Interviewer: The target is a DUF503 domain-containing protein from an unclassified Armatimonadota organism.

Target sequence: MVIGLCTVELHLLESFSLKDKRRVLQSLMMRIRNRYNVSVTEVDHQNDWTRATVGIACVCTTSRLATQTLNHIINLIEHEPRVMIEDCSVEML

Starting minibinder: NVELREGVTPEEAEEAVAEAAEEVGEAESEEERLEKLRELNELLRQIRRQASLTEEDKIYLRDLAFQLARAARRR

The two are predicted to dock like this:
Amino acid sequence: MVIGLCTVELHLLESFSLKDKRRVLQSLMMRIRNRYNVSVTEVDHQNDWTRATVGIACVCTTSRLATQTLNHIINLIEHEPRVMIEDCSVEML
Amino acid sequence: NVELREGVTPEEAEEAVAEAAEEVGEAESEEERLEKLRELNELLRQIRRQASLTEEDKIYLRDLAFQLARAARRR
């Protein structure tokens, strides 16, 4: 049993209020939850209009499957035009 | 503005990643940093599309990019 953890630092590209940010993040996180069996939530910078830290976790039988799942999610995030990745990290626990 | 040819080798992709990441870390303003970060994000998307690279290469290259950008900023 492996726990995959991905932490992503995002910049929101056309955010002019916390309301704008939350709309974008909730949309993005819901798309992730709908396609992947993972936990996803904002874990830092909740009051910053232009930044977000998102945590993503999955429980898998192998490190290969966890890595594959998290990388598919990162690819989904990379293609979201309203955000830009500032940093990301993946760990197996 | 780095554009990768189709069929890039892991070594060529690594050189492109290193150059782009260094530019992010060496940026002298937040505006410049965001511009270079946008360019790095586009390069990583191009790498994701390369059939010549394994998934392990693509993961390694992304991880390398952000490690290098962080290291350059500590200067």
């Amino acid at each position: 049993m492996v726990i995959g953890l991905c932490t992503v630092e995002l910049h929101l590209l056309e955010s002019f209020s916390l309301k704008d940010k939350r709309r974008v993040l909730q949309s993005l996180m819901m798309r992730i939850r709908n396609r992947y069996n993972v936990s996803v939530t904002e874990v830092d910078h909740q009051n910053d209009w232009t930044r977000a830290t998102v945590g993503i976790a999955c429980v898998c039988t192998t490190s290969r499957l966890a890595t594959q799942t998290l990388n598919h999610i990162i690819n989904l995030i990379e293609h979201e035009p309203r955000v830009m990745i500032e940093d990301c990290s993946v760990e197996m626990l | 503005n780095v554009e990768l040819r189709e069929g890039v080798t892991p070594e060529e992709a690594e050189e492109a990643v290193a150059e782009a990441a260094e530019e992010v870390g060496e940026a002298e303003s937040e505006e410049e940093r965001l511009e270079k970060l946008r360019e790095l994000n586009e390069l990583l998307r191009q790498i994701r599309r390369q059939a010549s690279l394994t998934e392990e290469d693509k993961i390694y290259l992304r991880d390398l990019a952000f490690q290098l950008a962080r290291a350059a900023r500590r200067r």

Designer: Every structure and outcome here is a prediction, and none rests on a binding measurement.

Interviewer: The first design changes the binder by L44→Y/R62→A/R70→P. What do those residues touch?

Designer: L44, in helix 2, grazes target E78. In helix 3, R62 hydrogen-bonds to target N71 and rests against I74 and C88, while R70 forms a salt bridge with target D87. The design ranks far lower than its parent, with no reliable placement on the target. Losing both arginines could explain that, as could a proline disrupting the helix.

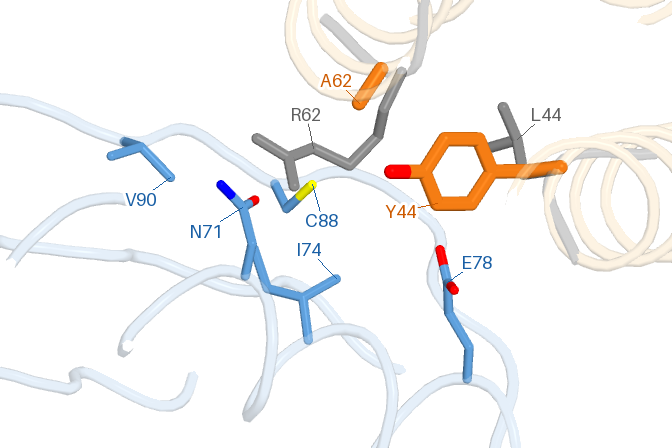
R62→A and L44→Y on the parent's pose near target N71, I74 and E78, with old side chains gray, new ones orange and target residues blue. In every panel, a dashed line is a polar contact in that particular model; a bond that most other predictions lack is treated as absent in the text.

Interviewer: What about A69→K?

Designer: A69, in helix 3, has no lasting contact with the target. This design ranks far higher and becomes the parent. The lysine forms a salt bridge with target E86 and hydrogen-bonds to its backbone. Its length and positive charge probably let it use an acidic strand residue that alanine cannot reach.

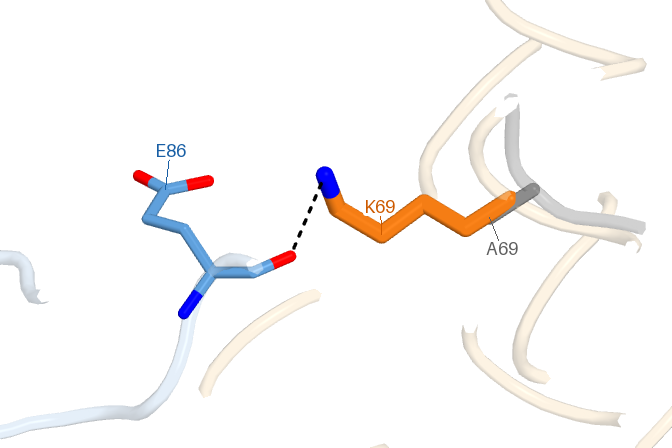
A69→K beside target E86.

Interviewer: And D63→L?

Designer: D63 is another helix 3 residue without a steady partner. The ranking is essentially unchanged, so the parent stays. Leucine meets target V90, and binder R48 picks up target E78 and H79, but binder N41 loses touch with target M84. The added contacts seem to bring little net benefit.

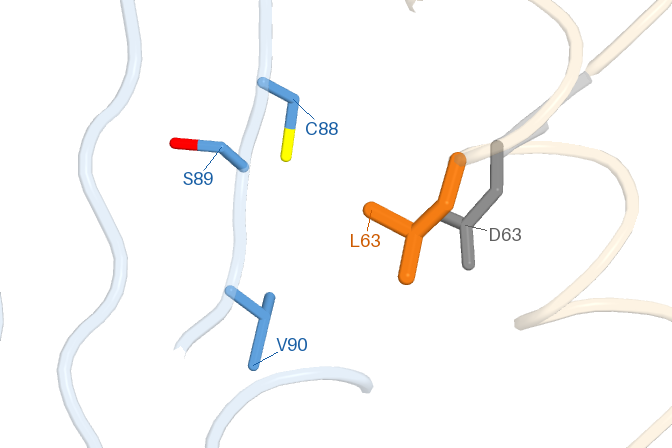
D63→L beside target C88, S89 and V90.

Interviewer: What happens with R45→Q?

Designer: R45, in helix 2, lies against target E78 and hydrogen-bonds to its backbone. With glutamine, the design ranks lower. The hydrogen bond survives but the packing goes, and a positive charge near that glutamate may also be missed.

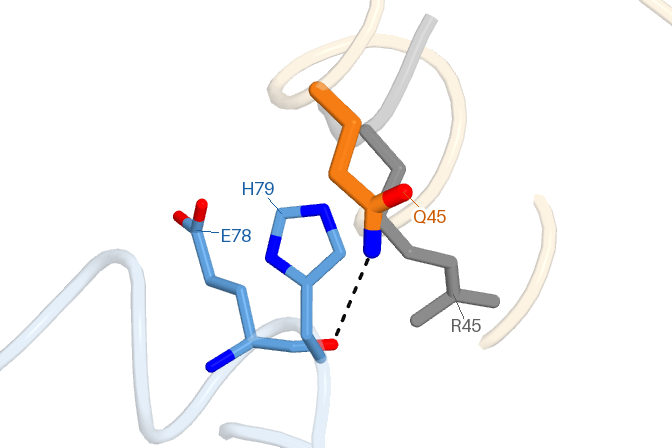
R45→Q near target E78 and H79.

Interviewer: Suppose the changes are R45→Q/I59→P/D63→L.

Designer: R45 holds target E78, I59 in helix 3 leans on target N71, and D63 is unengaged. The combination ranks far lower, and the prediction settles on no clear complex. R45→Q already costs something alone, but I cannot say how much the other changes add.

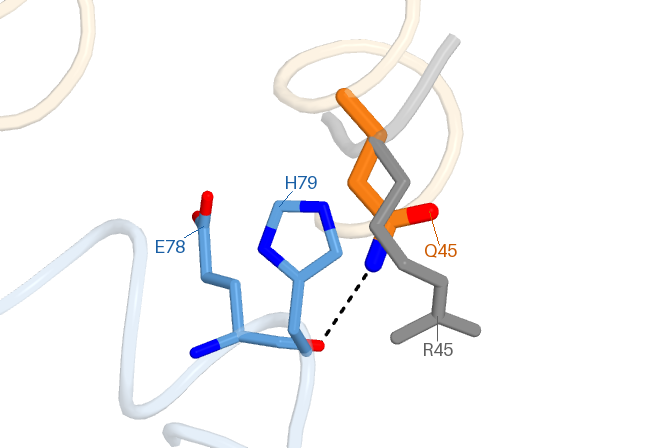
R45→Q with target E78 and H79.

Interviewer: And R48→Q/I59→P/D63→L?

Designer: R48, in helix 2, touches and hydrogen-bonds to target N75. I59 again starts against target N71, and D63 without a partner. This one ranks higher, and all three changes carry forward. Q48 hydrogen-bonds to target N71 while still touching N75, P59 fits against target T67 and N71, and L63 covers target C88, S89 and V90. Elsewhere, binder E56 pairs with target R64, R62 bonds to target N75, and R70 bonds to the backbone of target C88.

Proline may be tolerated because it sits early in its helix, and leucine suits a largely nonpolar patch. Still, D63→L alone makes no real difference, and no single change can take the credit.

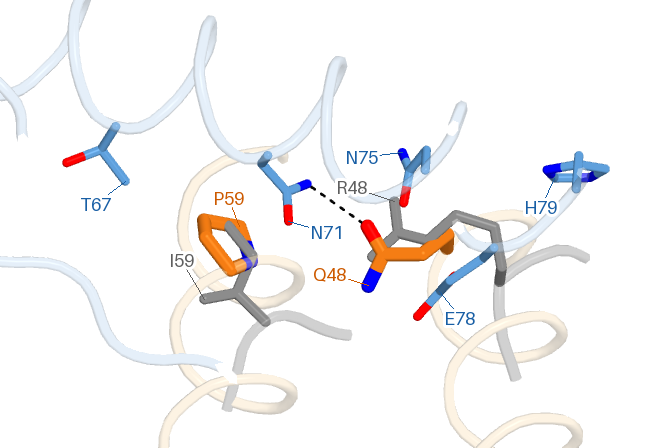
R48→Q and I59→P near target T67, N71 and N75.

Interviewer: How does R62→K/K69→E/R70→P fare?

Designer: R62 now hydrogen-bonds to target N71 and N75, touches I74 and forms a salt bridge with E78. K69 holds target E86, and R70 holds target D87 and the C88 backbone. The ranking drops far below the parent's, with no dependable pose. Lysine offers fewer hydrogen-bonding groups than arginine, glutamate would face another acid, and proline may distort the helix. Any of these could contribute.

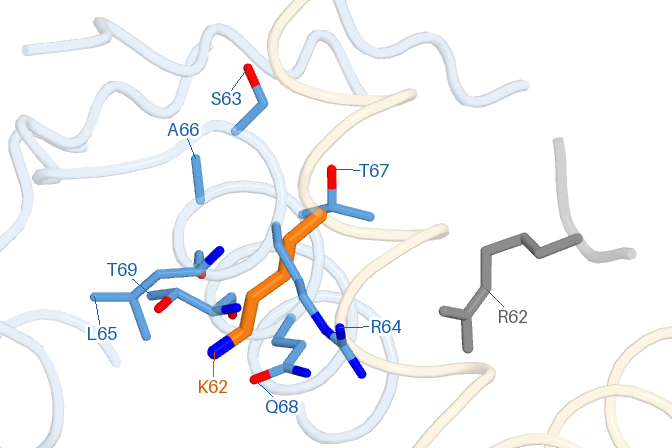
R62→K laid onto the parent's pose, with target residues S63 through T69.

Interviewer: What about N41→H/R45→L/E56→Q?

Designer: In helix 2, N41 and R45 hydrogen-bond to the backbones of target I85 and E78, respectively. E56, in helix 3, pairs with target R64. The result ranks far lower, and its position on the target is uncertain. Leucine's side chain cannot hydrogen-bond, glutamine lacks the charge for a salt bridge, and histidine may fit poorly where asparagine sits.

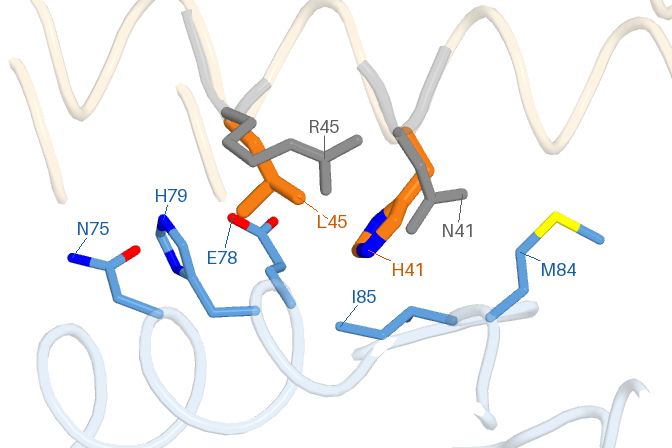
N41→H and R45→L on the parent's pose near target E78, M84 and I85.

Interviewer: Next is R45→Q/R62→D/L63→V.

Designer: R45 bonds to the backbone of target E78, R62 links target N71, I74, N75 and E78, and L63 covers target C88 through V90. It ranks far lower, without a trustworthy complex. Aspartate would put a short, negative side chain near target E78, and valine reaches less far than leucine, though their effects cannot be separated.

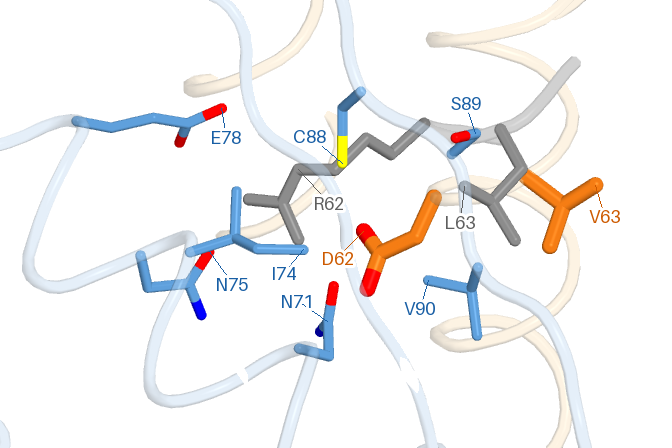
R62→D and L63→V on the parent's pose near target N71, E78 and C88 through V90.

Interviewer: What does R70→Q do alone?

Designer: R70 has its salt bridge to target D87 and its hydrogen bond to the C88 backbone. The design ranks lower. Glutamine finds no steady partner, and more distant contacts slip too, including binder E56 with target R64. Arginine's charge and reach probably help secure this end of helix 3.

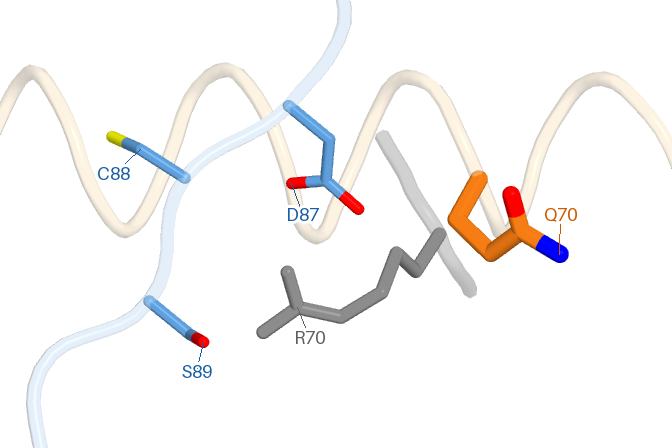
R70→Q beside target D87, C88 and S89.

Interviewer: And P59→I/R62→M/L63→D?

Designer: P59 sits against target T67 and N71, R62 has its network around target N71, N75 and E78, and L63 lies on the target strand at C88 through V90. This design ranks far lower. The binder shifts, I59 and D63 have no stable contacts, and M62 only brushes target V90. Since the other two changes restore residues from earlier parents, I suspect the loss of arginine's polar tip, but it is not isolated.

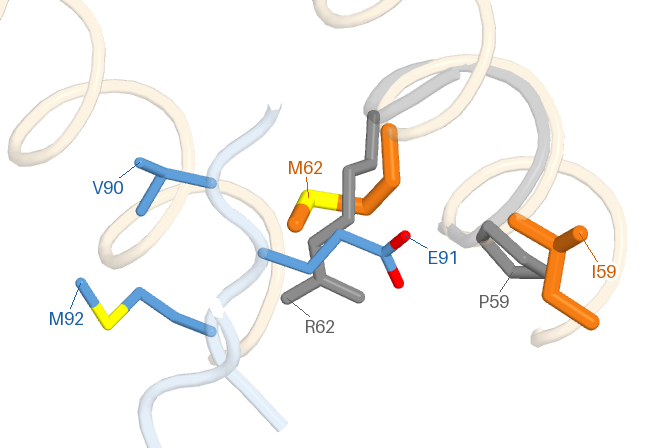
R62→M and P59→I, with the old binder laid onto the new pose near target V90, E91 and M92.

Interviewer: What about R45→Q alone on this parent?

Designer: R45 starts with its hydrogen bond to the backbone of target E78. Once again the change ranks lower. Glutamine keeps that bond and also nestles against E78, while binder R70 loses its bond to target C88. The local contacts hardly explain the decline, though the missing charge might.

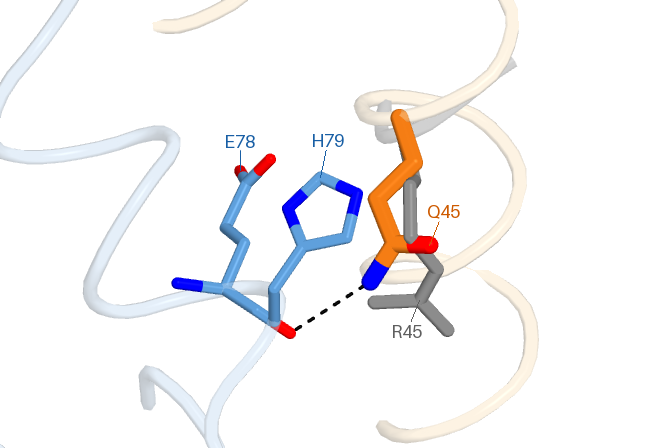
R45→Q next to target E78 and H79.

Interviewer: And K69→E?

Designer: K69 engages target E86 through both side chain and backbone. Reversing its charge ranks far lower. Glutamate makes no lasting contact, and binder R70 lets go of the target's C88 backbone. Repulsion from target E86 is a likely reason, consistent with the large gain when lysine replaces alanine here.

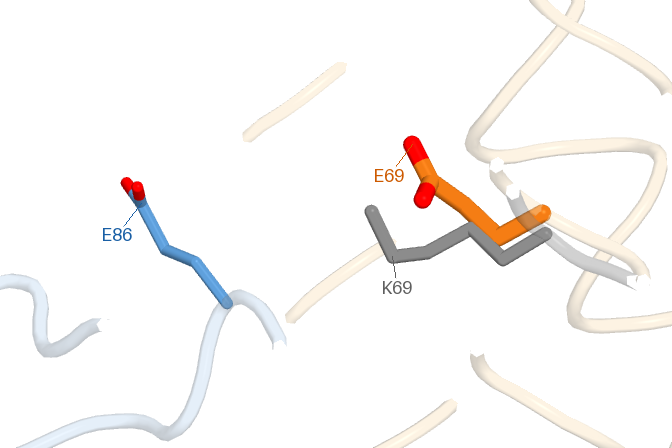
K69→E beside target E86.

Interviewer: Then comes P10→V/R45→Q/Q50→K.

Designer: P10 in helix 1 and Q50 in a loop have no steady target contacts, while R45 bonds to the backbone of target E78. The design ranks higher and becomes the parent. V10 and K50 remain unengaged, and Q45 touches target E78 without the hydrogen bond. The contacts do not explain this gain. Because R45→Q alone ranks lower on the same parent, the other changes presumably help indirectly, perhaps through the binder's fold or overall charge.

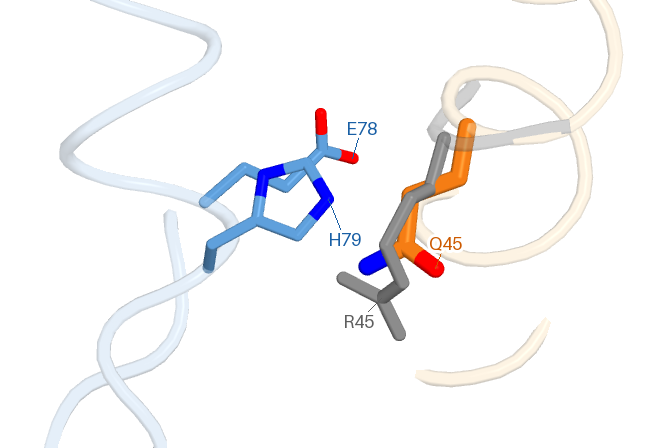
R45→Q alongside target E78 and H79.

Interviewer: How about E3→R/Q45→K/K69→L?

Designer: E3, in a loop, has no regular partner, Q45 touches target E78, and K69 holds target E86. The ranking is far lower. R3 stays unengaged and K45 touches target E78 and H79, but L69 only skims target E86. Binder Q48, P59 and L63 also lose some contacts. The lost salt bridge is my main suspect, given the other results at position 69.

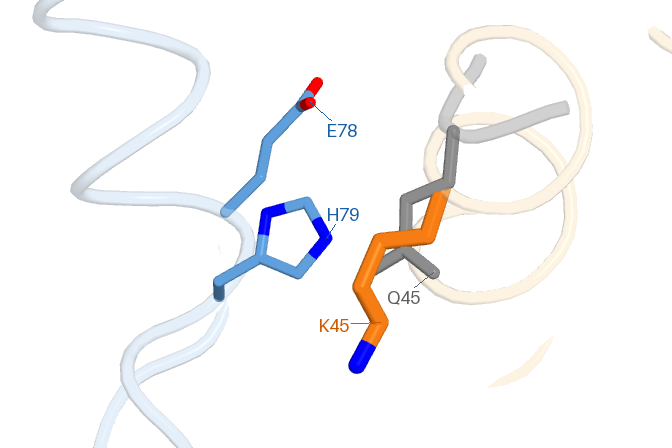
Q45→K near target E78 and H79.

Interviewer: What happens with N41→E?

Designer: N41 hydrogen-bonds to the backbone of target I85. This single change ranks far lower and leaves no convincing pose. Asparagine's amide can donate a hydrogen bond, which charged glutamate cannot, and the longer, negative side chain may sit badly on this acidic surface.

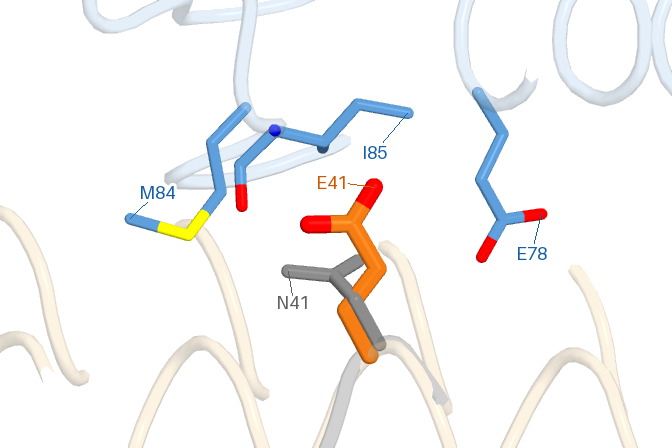
N41→E on the parent's pose near target E78, M84 and I85.

Interviewer: And R38→K/N41→S/F66→D?

Designer: R38, in helix 2, lightly touches target M84, and N41 has its bond to target I85. F66, in helix 3, lies across target I85 through C88. The design ranks far lower, with its placement unresolved. Serine may be too short for the backbone bond, and aspartate trades a broad aromatic surface for a negative charge near target E86 and D87.

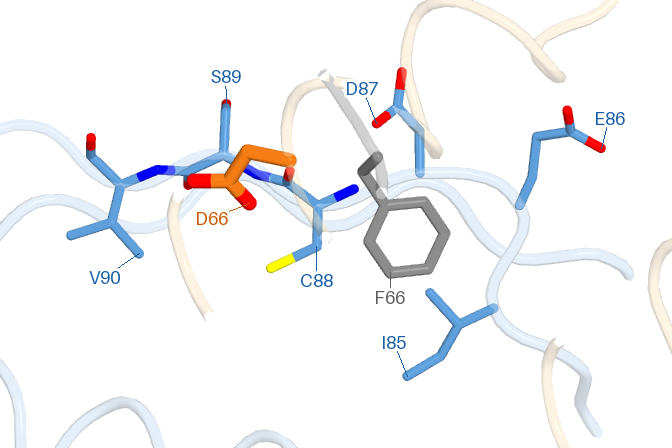
F66→D on the parent's pose beside target I85 through V90.

Interviewer: What about L37→F/R62→D/F66→H?

Designer: L37, in helix 2, rests on target M84 and E86. R62 links target N71, I74, N75 and E78, and F66 covers target I85 through C88. This ranks far lower, and no credible complex emerges. Phenylalanine may crowd leucine's space, aspartate reverses the charge facing target E78, and histidine is more polar than the ring it replaces. Their shares are unknown.

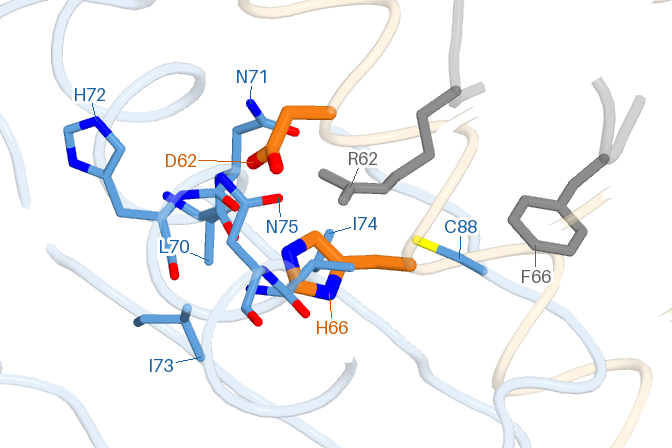
F66→H and R62→D on the parent's pose near target N71, I74, N75 and C88.

Interviewer: Which design is best overall?

Designer: The one carrying P10→V/R45→Q/R48→Q/Q50→K/I59→P/D63→L/A69→K. It ranks far higher than the start, and its interface is predicted with confidence.

Final minibinder: NVELREGVTVEEAEEAVAEAAEEVGEAESEEERLEKLRELNELLQQIQRKASLTEEDKPYLRLLAFQLKRAARRR

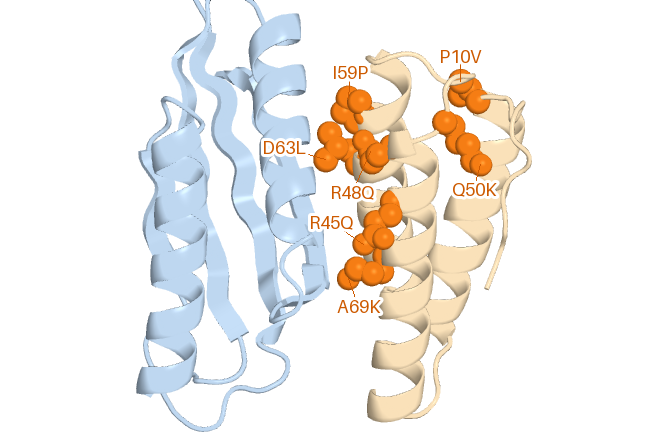
The final complex, with the target pale blue, the binder pale orange and side chains that differ from the start as orange spheres.

Interviewer: So what does this target want from a binder?

Designer: The predictions favor long, positive side chains facing its acidic strand: binder K69 at target E86 and R70 at D87, both supported by single changes. Binder R33 also pairs with target E86. They favor a small amide, N41, at the backbone of target I85.

Nonpolar side chains cover the strands, with binder L34 and L37 on target M84, F66 across target I85 through C88, and L63 reaching target V90. Along the target's helix, binder R62 links N71, N75 and E78, supported by binder Q48, P59 and E56. Every design replacing R62 or F66 ranks far lower, though always alongside other changes. Position 45 favors arginine over glutamine when changed alone, yet accepts glutamine in the best combination.

The predictions argue against acids at binder positions 41 and 69 and against losing the charge at 70. Less certainly, they disfavor acids at 62 and 66, and proline at 70, well into helix 3.